# Reshaping an antibody interface with LL0120

The target is nucleoid-associated protein LL0120 from Lactococcus lactis subsp. lactis.

Target sequence: MMNMQSMMKQAQKLQKQMQVSQEEIANTTFVGKSAQDLVTVEFSGDRTLKSLDIKPDVIDPEDPETLQDMVTDAVNDALSQIEKVTEQKLGKFTKGLPF

Starting antibody Fv, with heavy (HC) and light (LC) chains each numbered sequentially: VH: EVQLVESGGGLVQPGGSLRLSCAASGFTVGDYDMNWVRQAPGKGLEWVGEIGNKVLLGTTHYAESVKGRFTISRDDSKNSLYLQMNSLKTEDTAVYYCARSGFPPGEEITPEHFKNPWGQGTTVTVSS VL: DIVMTQTPLSLSVTPGQPASISCKSSQSLLGDLGNNYLNWVLQKPGQSPQRLIYEASNRDSGVPDRFSGSGSGTDFTLKISRVEAEDVGVYYCMQYEELPTFGQGTKLEIK

Predicted structure:
């Protein structure tokens, strides 16, 4: 049976692996898009917006609601990807210390 | 010493709402995954839901039986966990426990991090 | 959801005699790192639940060495080599390979 000091060192190893993966996610670019790629956003994995590209075709002063909807869709698409990747890559490291 | 204290239970009518609290001491709730588990009278344990630690961006997951009706949240300034229960049913009658899981990010691991604290529980009764 | 099946649901044991509780999961609990996502939890009369065993075979701090967990994949066992009066309560297995689920519980009593 492993003593407490050995178990603590194993937990620290998993924690360090988690930190590395977290940094990788934070440095990854996540691309969110609206329909037909008319609006494209880039986020880093720390949820910082890095760029926003809007095709001129969607810019219409008489119809601002369509632009607003497409920007919203692109942003939510990127944020959803960040959440999914975060769970997929980091979720396994928390299972080593069960309740 | 690591401790969890649940509160906010009581008698409520079907369709009503109630908010449970779990006050933590001896550790920072945002560093851990936090869970709600319930036990109906004379029955076994049932996991209700979780909120992930800050590394997992505080994502929540719920048992199918409560999804859409219950919301887990955390208030770091009060070091507390909450369970907002809406559209309550008689089947939600139970003792509710909060429980810690996981380990803190970026810290030196100590024997304290292997603790398994459950609270004492708080009783919710949903009855006409 | 992963279904956890415990046997027996009730167990009456003479003090000093061994006890064994079986837990079977509907899906493998074996993780990629060779660990099993299964815990054993005890709820003593009038008390909150407490973890005894994590990752199938690791005793929590303060748990007597007469308790041992074994098994892998879908079949797990909790053994008490010599039952004592303080061991009475309900024993649950619980999986956390995905969203947590508990077995039905096994009530341990002293004859």
């Amino acid at each position: 049976m492993m003593n407490m000091q050995s178990m603590m060192k194993q937990a620290q190893k998993l924690q360090k692996q988690m930190q590395v993966s977290q940094e990788e996610i934070a440095n990854t670019t996540f691309v969110g898009k609206s329909a037909q790629d008319l609006v494209t956003v880039e986020f880093s994995g720390d949820r910082t917006l890095k760029s926003l590209d809007i095709k001129p075709d969607v810019i219409d002063p008489e119809d601002p609601e369509t632009l607003q909807d497409m920007v919203t869709d692109a942003v939510n698409d990127a944020l959803s990807q960040i959440e999914k990747v975060t769970e997929q890559k980091l979720g396994k490291f928390t299972k080593g210390l069960p309740f | 010493e690591v401790q969890l204290v649940e509160s906010g239970g009581g008698l409520v009518q079907p369709g009503g709402s109630l908010r449970l609290s779990c006050a933590a001491s001896g550790f920072t709730v945002g560093d851990y995954d936090m869970n709600w588990v319930r036990q109906a009278p004379g029955k076994g344990l049932e996991w209700v839901g979780e909120i992930g630690n800050k590394v997992l961006l505080g994502t929540t997951h719920y048992a199918e039986s409560v999804k859409g009706r219950f919301t887990i949240s955390r208030d770091d300034s009060k070091n507390s966990l909450y369970l907002q229960m809406n559209s309550l049913k008689t089947e939600d009658t139970a003792v509710y426990y909060c429980a810690r899981s996981g380990f803190p990010p970026g810290e030196e691991i100590t024997p304290e991090h292997f603790k398994n604290p459950w609270g004492q529980g708080t009783t919710v009764t949903v009855s006409s | 959801d992963i279904v956890m099946t415990q046997t027996p649901l009730s167990l009456s044991v003479t003090p000093g005699q061994p006890a064994s509780i079986s837990c079977k999961s509907s899906q493998s609990l074996l993780g990629d790192l060779g660990n099993n996502y299964l815990n054993w939890v005890l709820q003593k009369p009038g008390q909150s639940p407490q973890r005894l065993i994590y990752e199938a075979s690791n005793r929590d701090s303060g748990v007597p060495d007469r308790f041992s967990g074994s098994g892998s994949g879908t079949d797990f066992t909790l053994k008490i080599s010599r039952v004592e009066a303080e061991d009475v309560g309900v024993y649950y297995c619980m999986q956390y390979e995905e969203l947590p689920t508990f077995g039905q519980g096994t009530k341990l009593e002293i004859k």

All structures and effects on binding are computed rather than measured, reflecting how a predictive model judges each interface.

## CDR-H1 and the flanks of CDR-H3

The first design, HC Y32F, removes the hydroxyl from a CDR-H1 tyrosine that has no stable contact with the target. The change is predicted to be slightly beneficial, and this design becomes the baseline on which further changes are made. The phenylalanine also stays clear of the target, and HC Thr59 loses a hydrogen bond to target Glu87, so the contacts do not explain the gain.

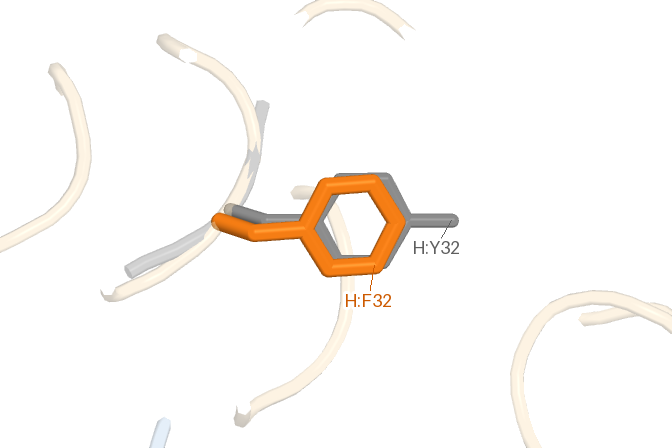
HC Y32F is shown with the old side chain gray and the new one orange; target residues, blue in close-ups, are too distant to appear. Only one of the repeated predictions is pictured each time, with dashes for its possible hydrogen bonds; the discussion ignores those that don't recur across predictions.

HC E108Q removes the charge from a CDR-H3 glutamate that only grazes target Gln12. The effect is predicted to be neutral, so the baseline stands. Glutamine makes the same marginal contact, suggesting that charge matters little here.

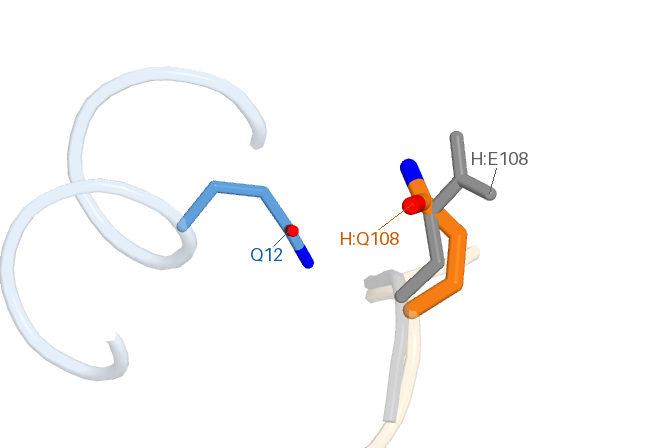
HC E108Q is shown beside target Gln12.

Farther along the loop, HC N116L replaces an asparagine resting against target Pro98. This change is predicted to be neutral and is not kept. Leucine reaches both Leu97 and Pro98 of the target, but lost contacts elsewhere may offset the added nonpolar surface.

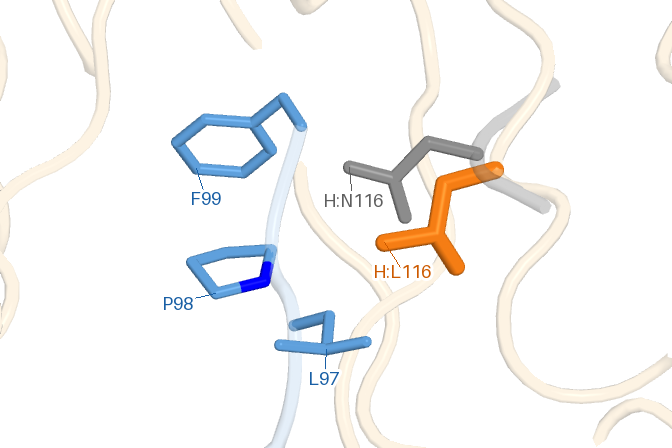
HC N116L is shown with target Leu97, Pro98 and Phe99.

## Around the target's N-terminal methionines

HC V55N + F114E alters a CDR-H2 valine touching target Gln22 and a CDR-H3 phenylalanine nestled among target Met4, Met7, Met8 and Leu97. The pair is predicted to be strongly deleterious and is dropped. The complex can no longer be modelled reliably. A charge among oily side chains is a plausible cause, although the two changes are not separated.

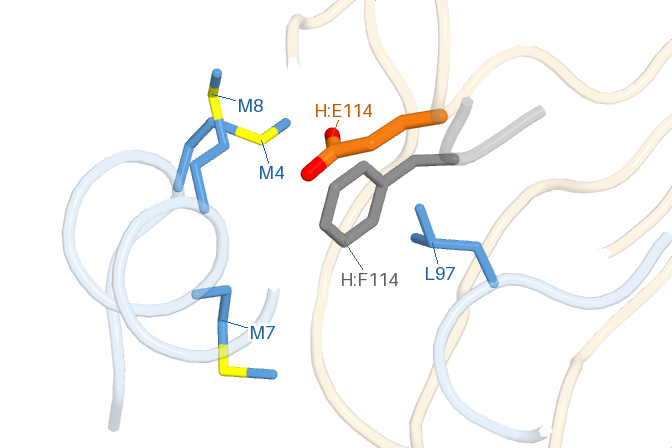
HC F114E is shown with target Met4, Met7, Met8 and Leu97.

HC F114Y + LC Y96F adds a hydroxyl to that same phenylalanine and removes one from a CDR-L3 tyrosine lying against target Pro98. The prediction is neutral, leaving the baseline in place. HC Tyr114 keeps the old neighbors and hydrogen-bonds to the backbone of target Met7 and Met8, while LC Phe96 adds contact with target Lys95. Both rings survive, which may be why little changes overall.

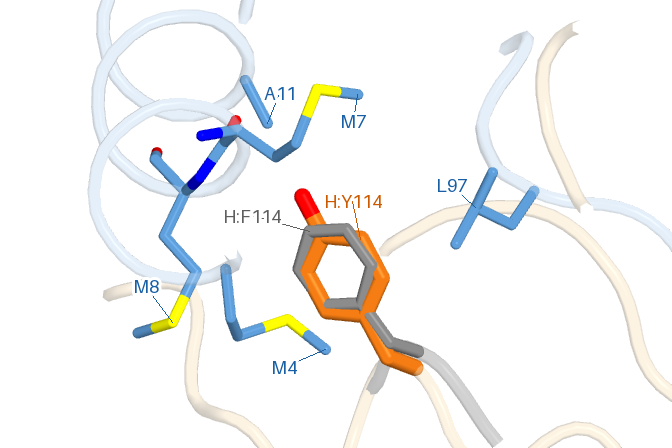
HC F114Y is shown among target Met4, Met7, Met8, Ala11 and Leu97.

HC A99Y + F114L enlarges a CDR-H3 alanine touching the target's last residue, Phe99, and shrinks the phenylalanine in the methionine patch. Together they are predicted to be beneficial, and both enter the baseline. HC Tyr99 lies against target Phe99 and hydrogen-bonds to its backbone, while HC Leu114 retains target Met7 and Met8. The target's tail may be better anchored, but this design alone cannot divide the credit.

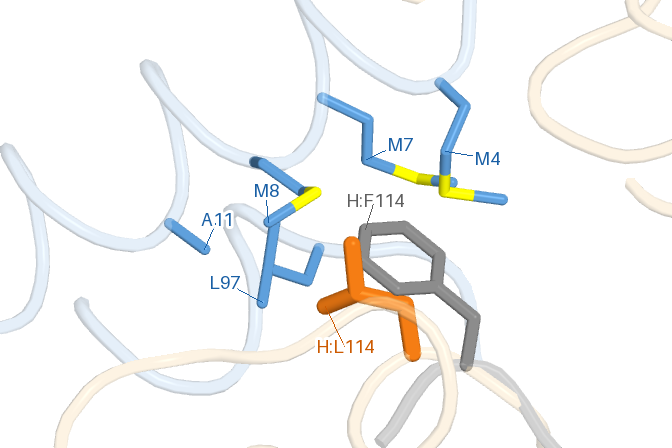
HC F114L is shown among target Met4, Met7, Met8, Ala11 and Leu97.

## Loops facing the target's helices and tail

In HC T59K + G106S, the old threonine skims target Glu87, and the glycine skims target Gln15 and Gln19. The combination is predicted to be neutral and is set aside. Both contacts stay tenuous, and the lysine forms no salt bridge with the glutamate, so these positions appear peripheral.

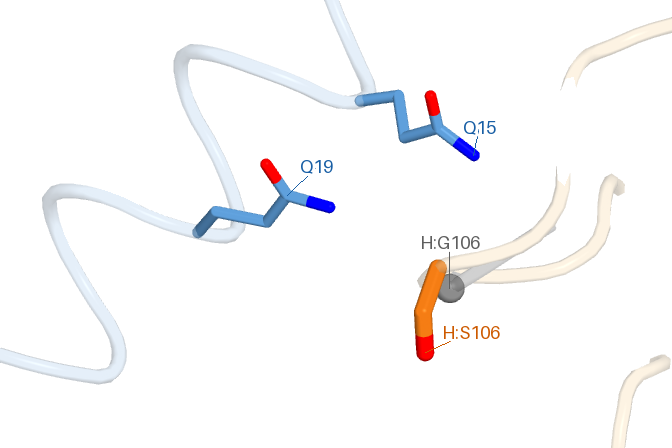
HC G106S is shown near target Gln15 and Gln19.

HC F103P + P111E changes two CDR-H3 residues. The phenylalanine contacts target Leu14, Gln15, Met18, Phe93, Thr94 and Leu97, and the proline meets target Met4 and Met8. A strongly deleterious effect is predicted, and neither change is kept. No dependable binding arrangement emerges. Emptying a largely hydrophobic pocket, placing charge beside methionines or reshaping the loop could each be responsible.

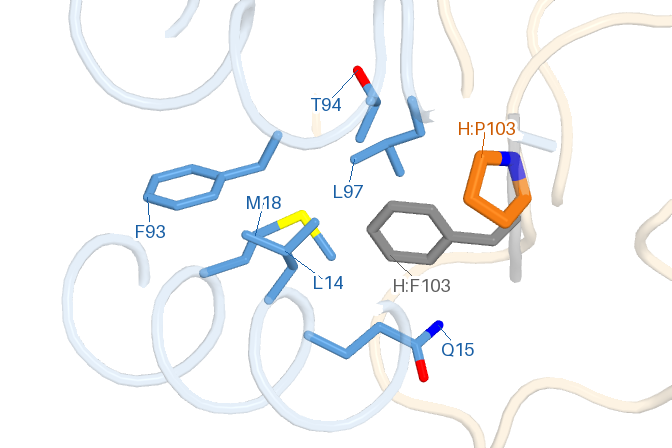
HC F103P is shown with target Leu14, Gln15, Met18, Phe93, Thr94 and Leu97.

LC N39E + Y96D replaces an asparagine hydrogen-bonded to the backbone of target Phe99 and the tyrosine that now touches target Pro98 and Phe99. The pair is predicted to be strongly deleterious, so the baseline holds. The target's placement becomes uncertain, perhaps because two carboxylates are poorly suited to a pocket holding a hydrophobic tail.

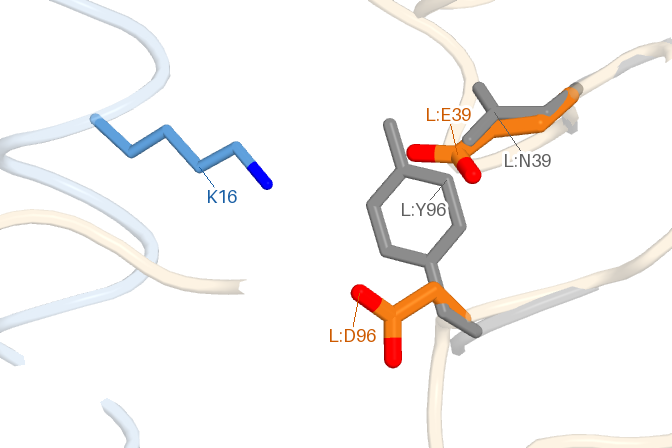
LC N39E + Y96D is shown with target Lys16, the previous binder overlaid on the new model.

HC L114F restores phenylalanine in place of the leucine touching target Met7 and Met8. The reversal is predicted to be strongly deleterious and is discarded. The ring also reaches target Met4 and Pro98, but HC Val55 and Leu56 lose target Met18. This single change shows that leucine is favored with HC Tyr99 present, possibly because a bulkier residue shifts how the target sits.

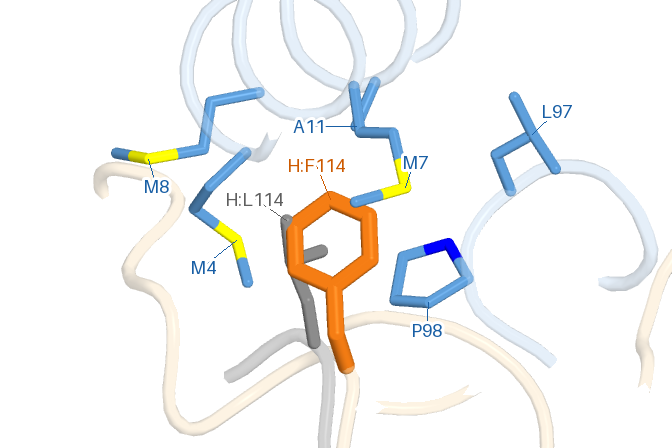
HC L114F is shown with target Met4, Met7, Met8, Ala11, Leu97 and Pro98.

HC P105I replaces a CDR-H3 proline whose backbone hydrogen-bonds to target Gln15 and Gln19. The change is predicted to be deleterious, and proline stays. Isoleucine trades those bonds for packing against target Gln15 and Met18. Proline's rigid ring probably holds the backbone in position for the glutamines.

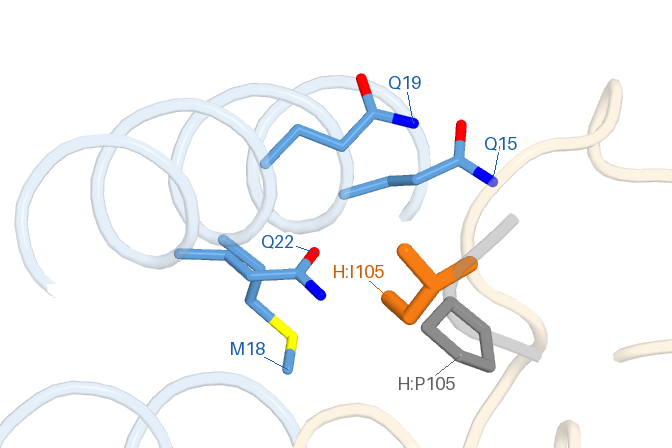
HC P105I is shown beside target Gln15, Met18, Gln19 and Gln22.

## The light-chain side

LC Y54V shortens a framework tyrosine that contacts target Met7 and Pro98. Predicted to be strongly deleterious, it is not adopted. Valine still touches both, but HC Leu56 and Leu57 lose contacts elsewhere. The broad ring may brace the target's two ends in a way that a small side chain cannot.

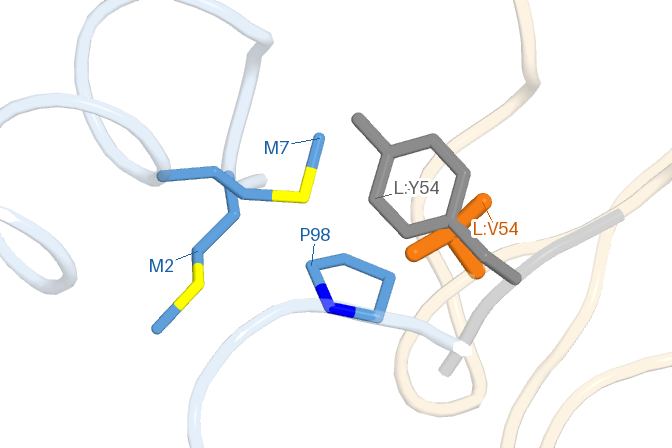
LC Y54V is shown with target Met2, Met7 and Pro98.

LC L33S puts serine in place of a CDR-L1 leucine that only brushes target Gln10. This is predicted to be beneficial and joins the baseline. Serine has no persistent target contact, but HC Leu114 gains target Met4, and LC Arg51 gains a hydrogen bond to the backbone of target Pro98. The benefit seems indirect: a small polar residue at the rim may let the target settle better.

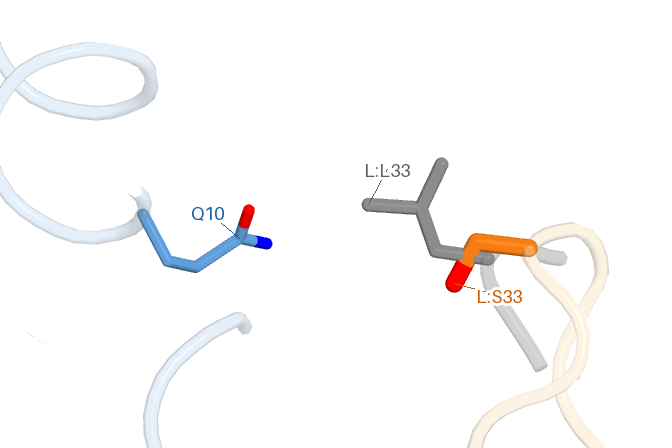
LC L33S is shown near target Gln10.

## Pockets for the target's terminal regions

HC Y99A + P111A trims the tyrosine holding target Phe99 and the proline lying against target Met4 and Met8. The result is predicted to be deleterious, and the baseline is retained. HC Ala99 still touches target Phe99 but lacks the hydrogen bond, while HC Ala111 loses target Met8. Either loss could contribute.

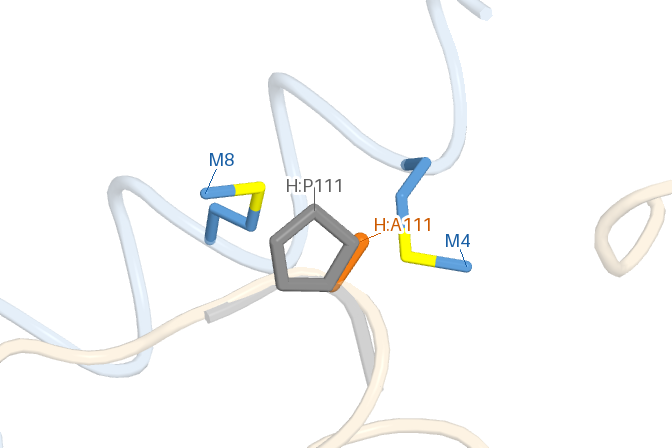
HC P111A is shown with target Met4 and Met8.

HC Y99M changes only the tyrosine that both contacts and hydrogen-bonds to target Phe99. Methionine is predicted to be deleterious and is not carried forward. It preserves the nonpolar contact without the bond, suggesting that tyrosine's hydroxyl, its rigid ring or both matter here.

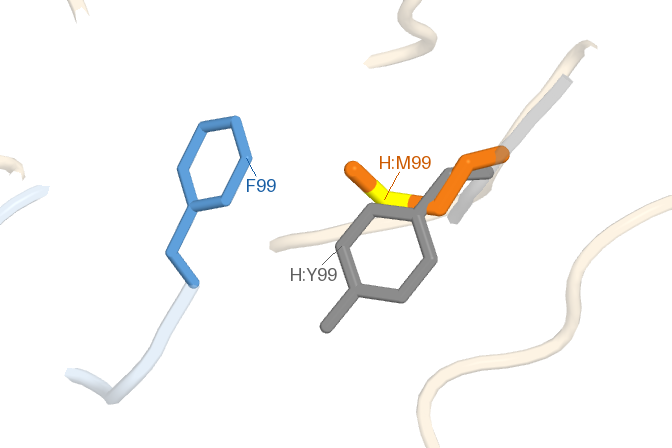
HC Y99M is shown against target Phe99.

HC L114F is next made with LC Ser33 present, where the leucine touches target Met4, Met7 and Met8. The prediction is again strongly deleterious, so leucine remains. Phenylalanine adds target Ala11 and Leu97, but HC Glu50 loses its salt bridge to target Lys95, and HC Asp33 its hydrogen bond to target Thr94. Extra local contact apparently comes at the expense of the wider fit.

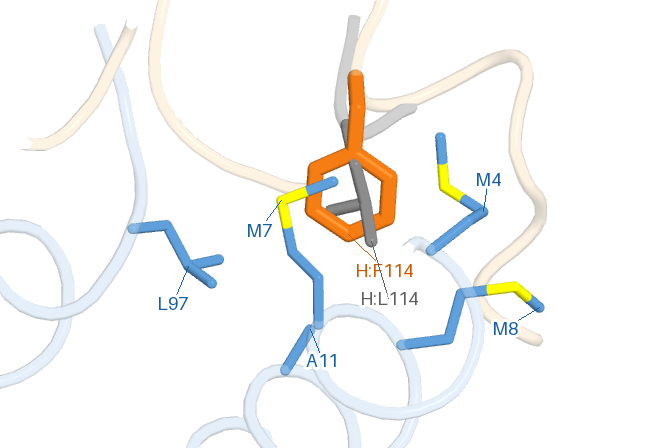
HC L114F is shown among target Met4, Met7, Met8, Ala11 and Leu97.

LC Y54L puts leucine where the tyrosine spans target Met7 and Pro98. It is predicted to be strongly deleterious and is dropped. Leucine keeps only target Met7. Taken with the valine design, this suggests that hydrophobicity alone cannot replace tyrosine's reach and flat shape.

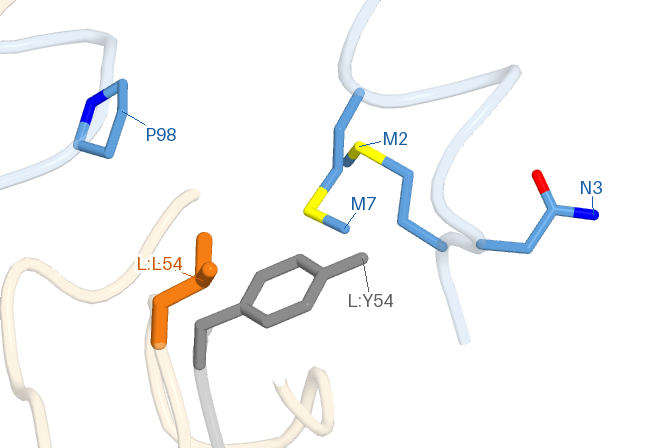
LC Y54L is shown with target Met2, Asn3, Met7 and Pro98.

LC N39M replaces the CDR-L1 asparagine that hydrogen-bonds to the backbone of target Phe99. The exchange is predicted to be neutral, and asparagine stays. Methionine instead rests against that residue, while HC Asn116 picks up a bond to its backbone, which may compensate.

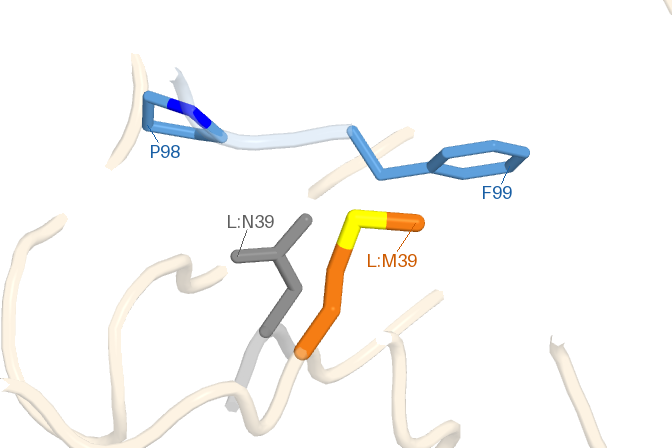
LC N39M is shown beside target Pro98 and Phe99.

HC L56Y enlarges a CDR-H2 leucine tucked against target Met18, Leu90 and Gly91. The change is predicted to be strongly deleterious and is not kept. Tyrosine hydrogen-bonds to target Thr94 and the backbone of target Leu90, but gives up the other two neighbors. HC Asp33 and Glu50 also lose their polar links to the target, so the ring probably displaces more useful interactions than it supplies.

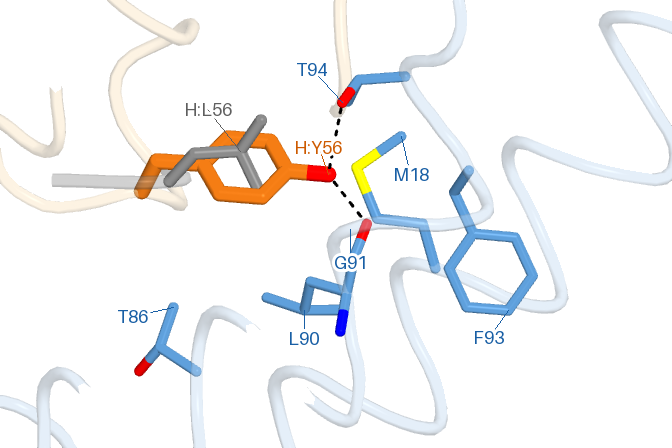
HC L56Y is shown with target Met18, Thr86, Leu90, Gly91, Phe93 and Thr94.

## The whole interface

The best design carries HC Y32F + A99Y + F114L and LC L33S, and its predicted binding is far better than that of the starting antibody.

Final sequence: VH: EVQLVESGGGLVQPGGSLRLSCAASGFTVGDFDMNWVRQAPGKGLEWVGEIGNKVLLGTTHYAESVKGRFTISRDDSKNSLYLQMNSLKTEDTAVYYCYRSGFPPGEEITPEHLKNPWGQGTTVTVSS VL: DIVMTQTPLSLSVTPGQPASISCKSSQSLLGDSGNNYLNWVLQKPGQSPQRLIYEASNRDSGVPDRFSGSGSGTDFTLKISRVEAEDVGVYYCMQYEELPTFGQGTKLEIK

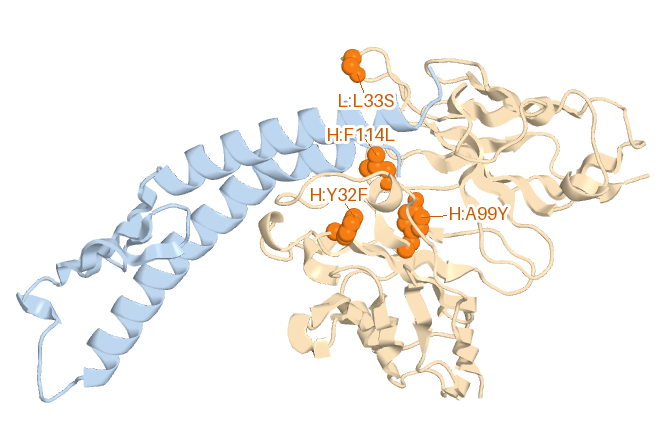
The final complex is shown with the target pale blue, the binder pale orange and the changed side chains as orange spheres.

The predictions favor a binder that holds the target's hydrophobic tail and N-terminal methionines together. At the tail, that means tyrosine at HC 99, offering both packing and a hydrogen bond, with an aromatic residue retained at LC 96 and an uncharged one at LC 39. LC Tyr54 bridges the two ends. Alongside HC Tyr99, the methionine patch is better served by leucine than by phenylalanine at HC 114.

Along the helices, the favored design keeps HC Phe103 and Pro111 for nonpolar packing, HC Pro105 for backbone hydrogen bonds and a compact leucine at HC 56. At the rim, small polar serine is preferred to leucine at LC 33.

The predictions argue against acidic residues in the hydrophobic pockets, though that evidence comes only from paired changes. They also disfavor aliphatic replacements for HC Tyr99 or LC Tyr54, and larger rings that gain local contacts while disturbing the rest of the interface.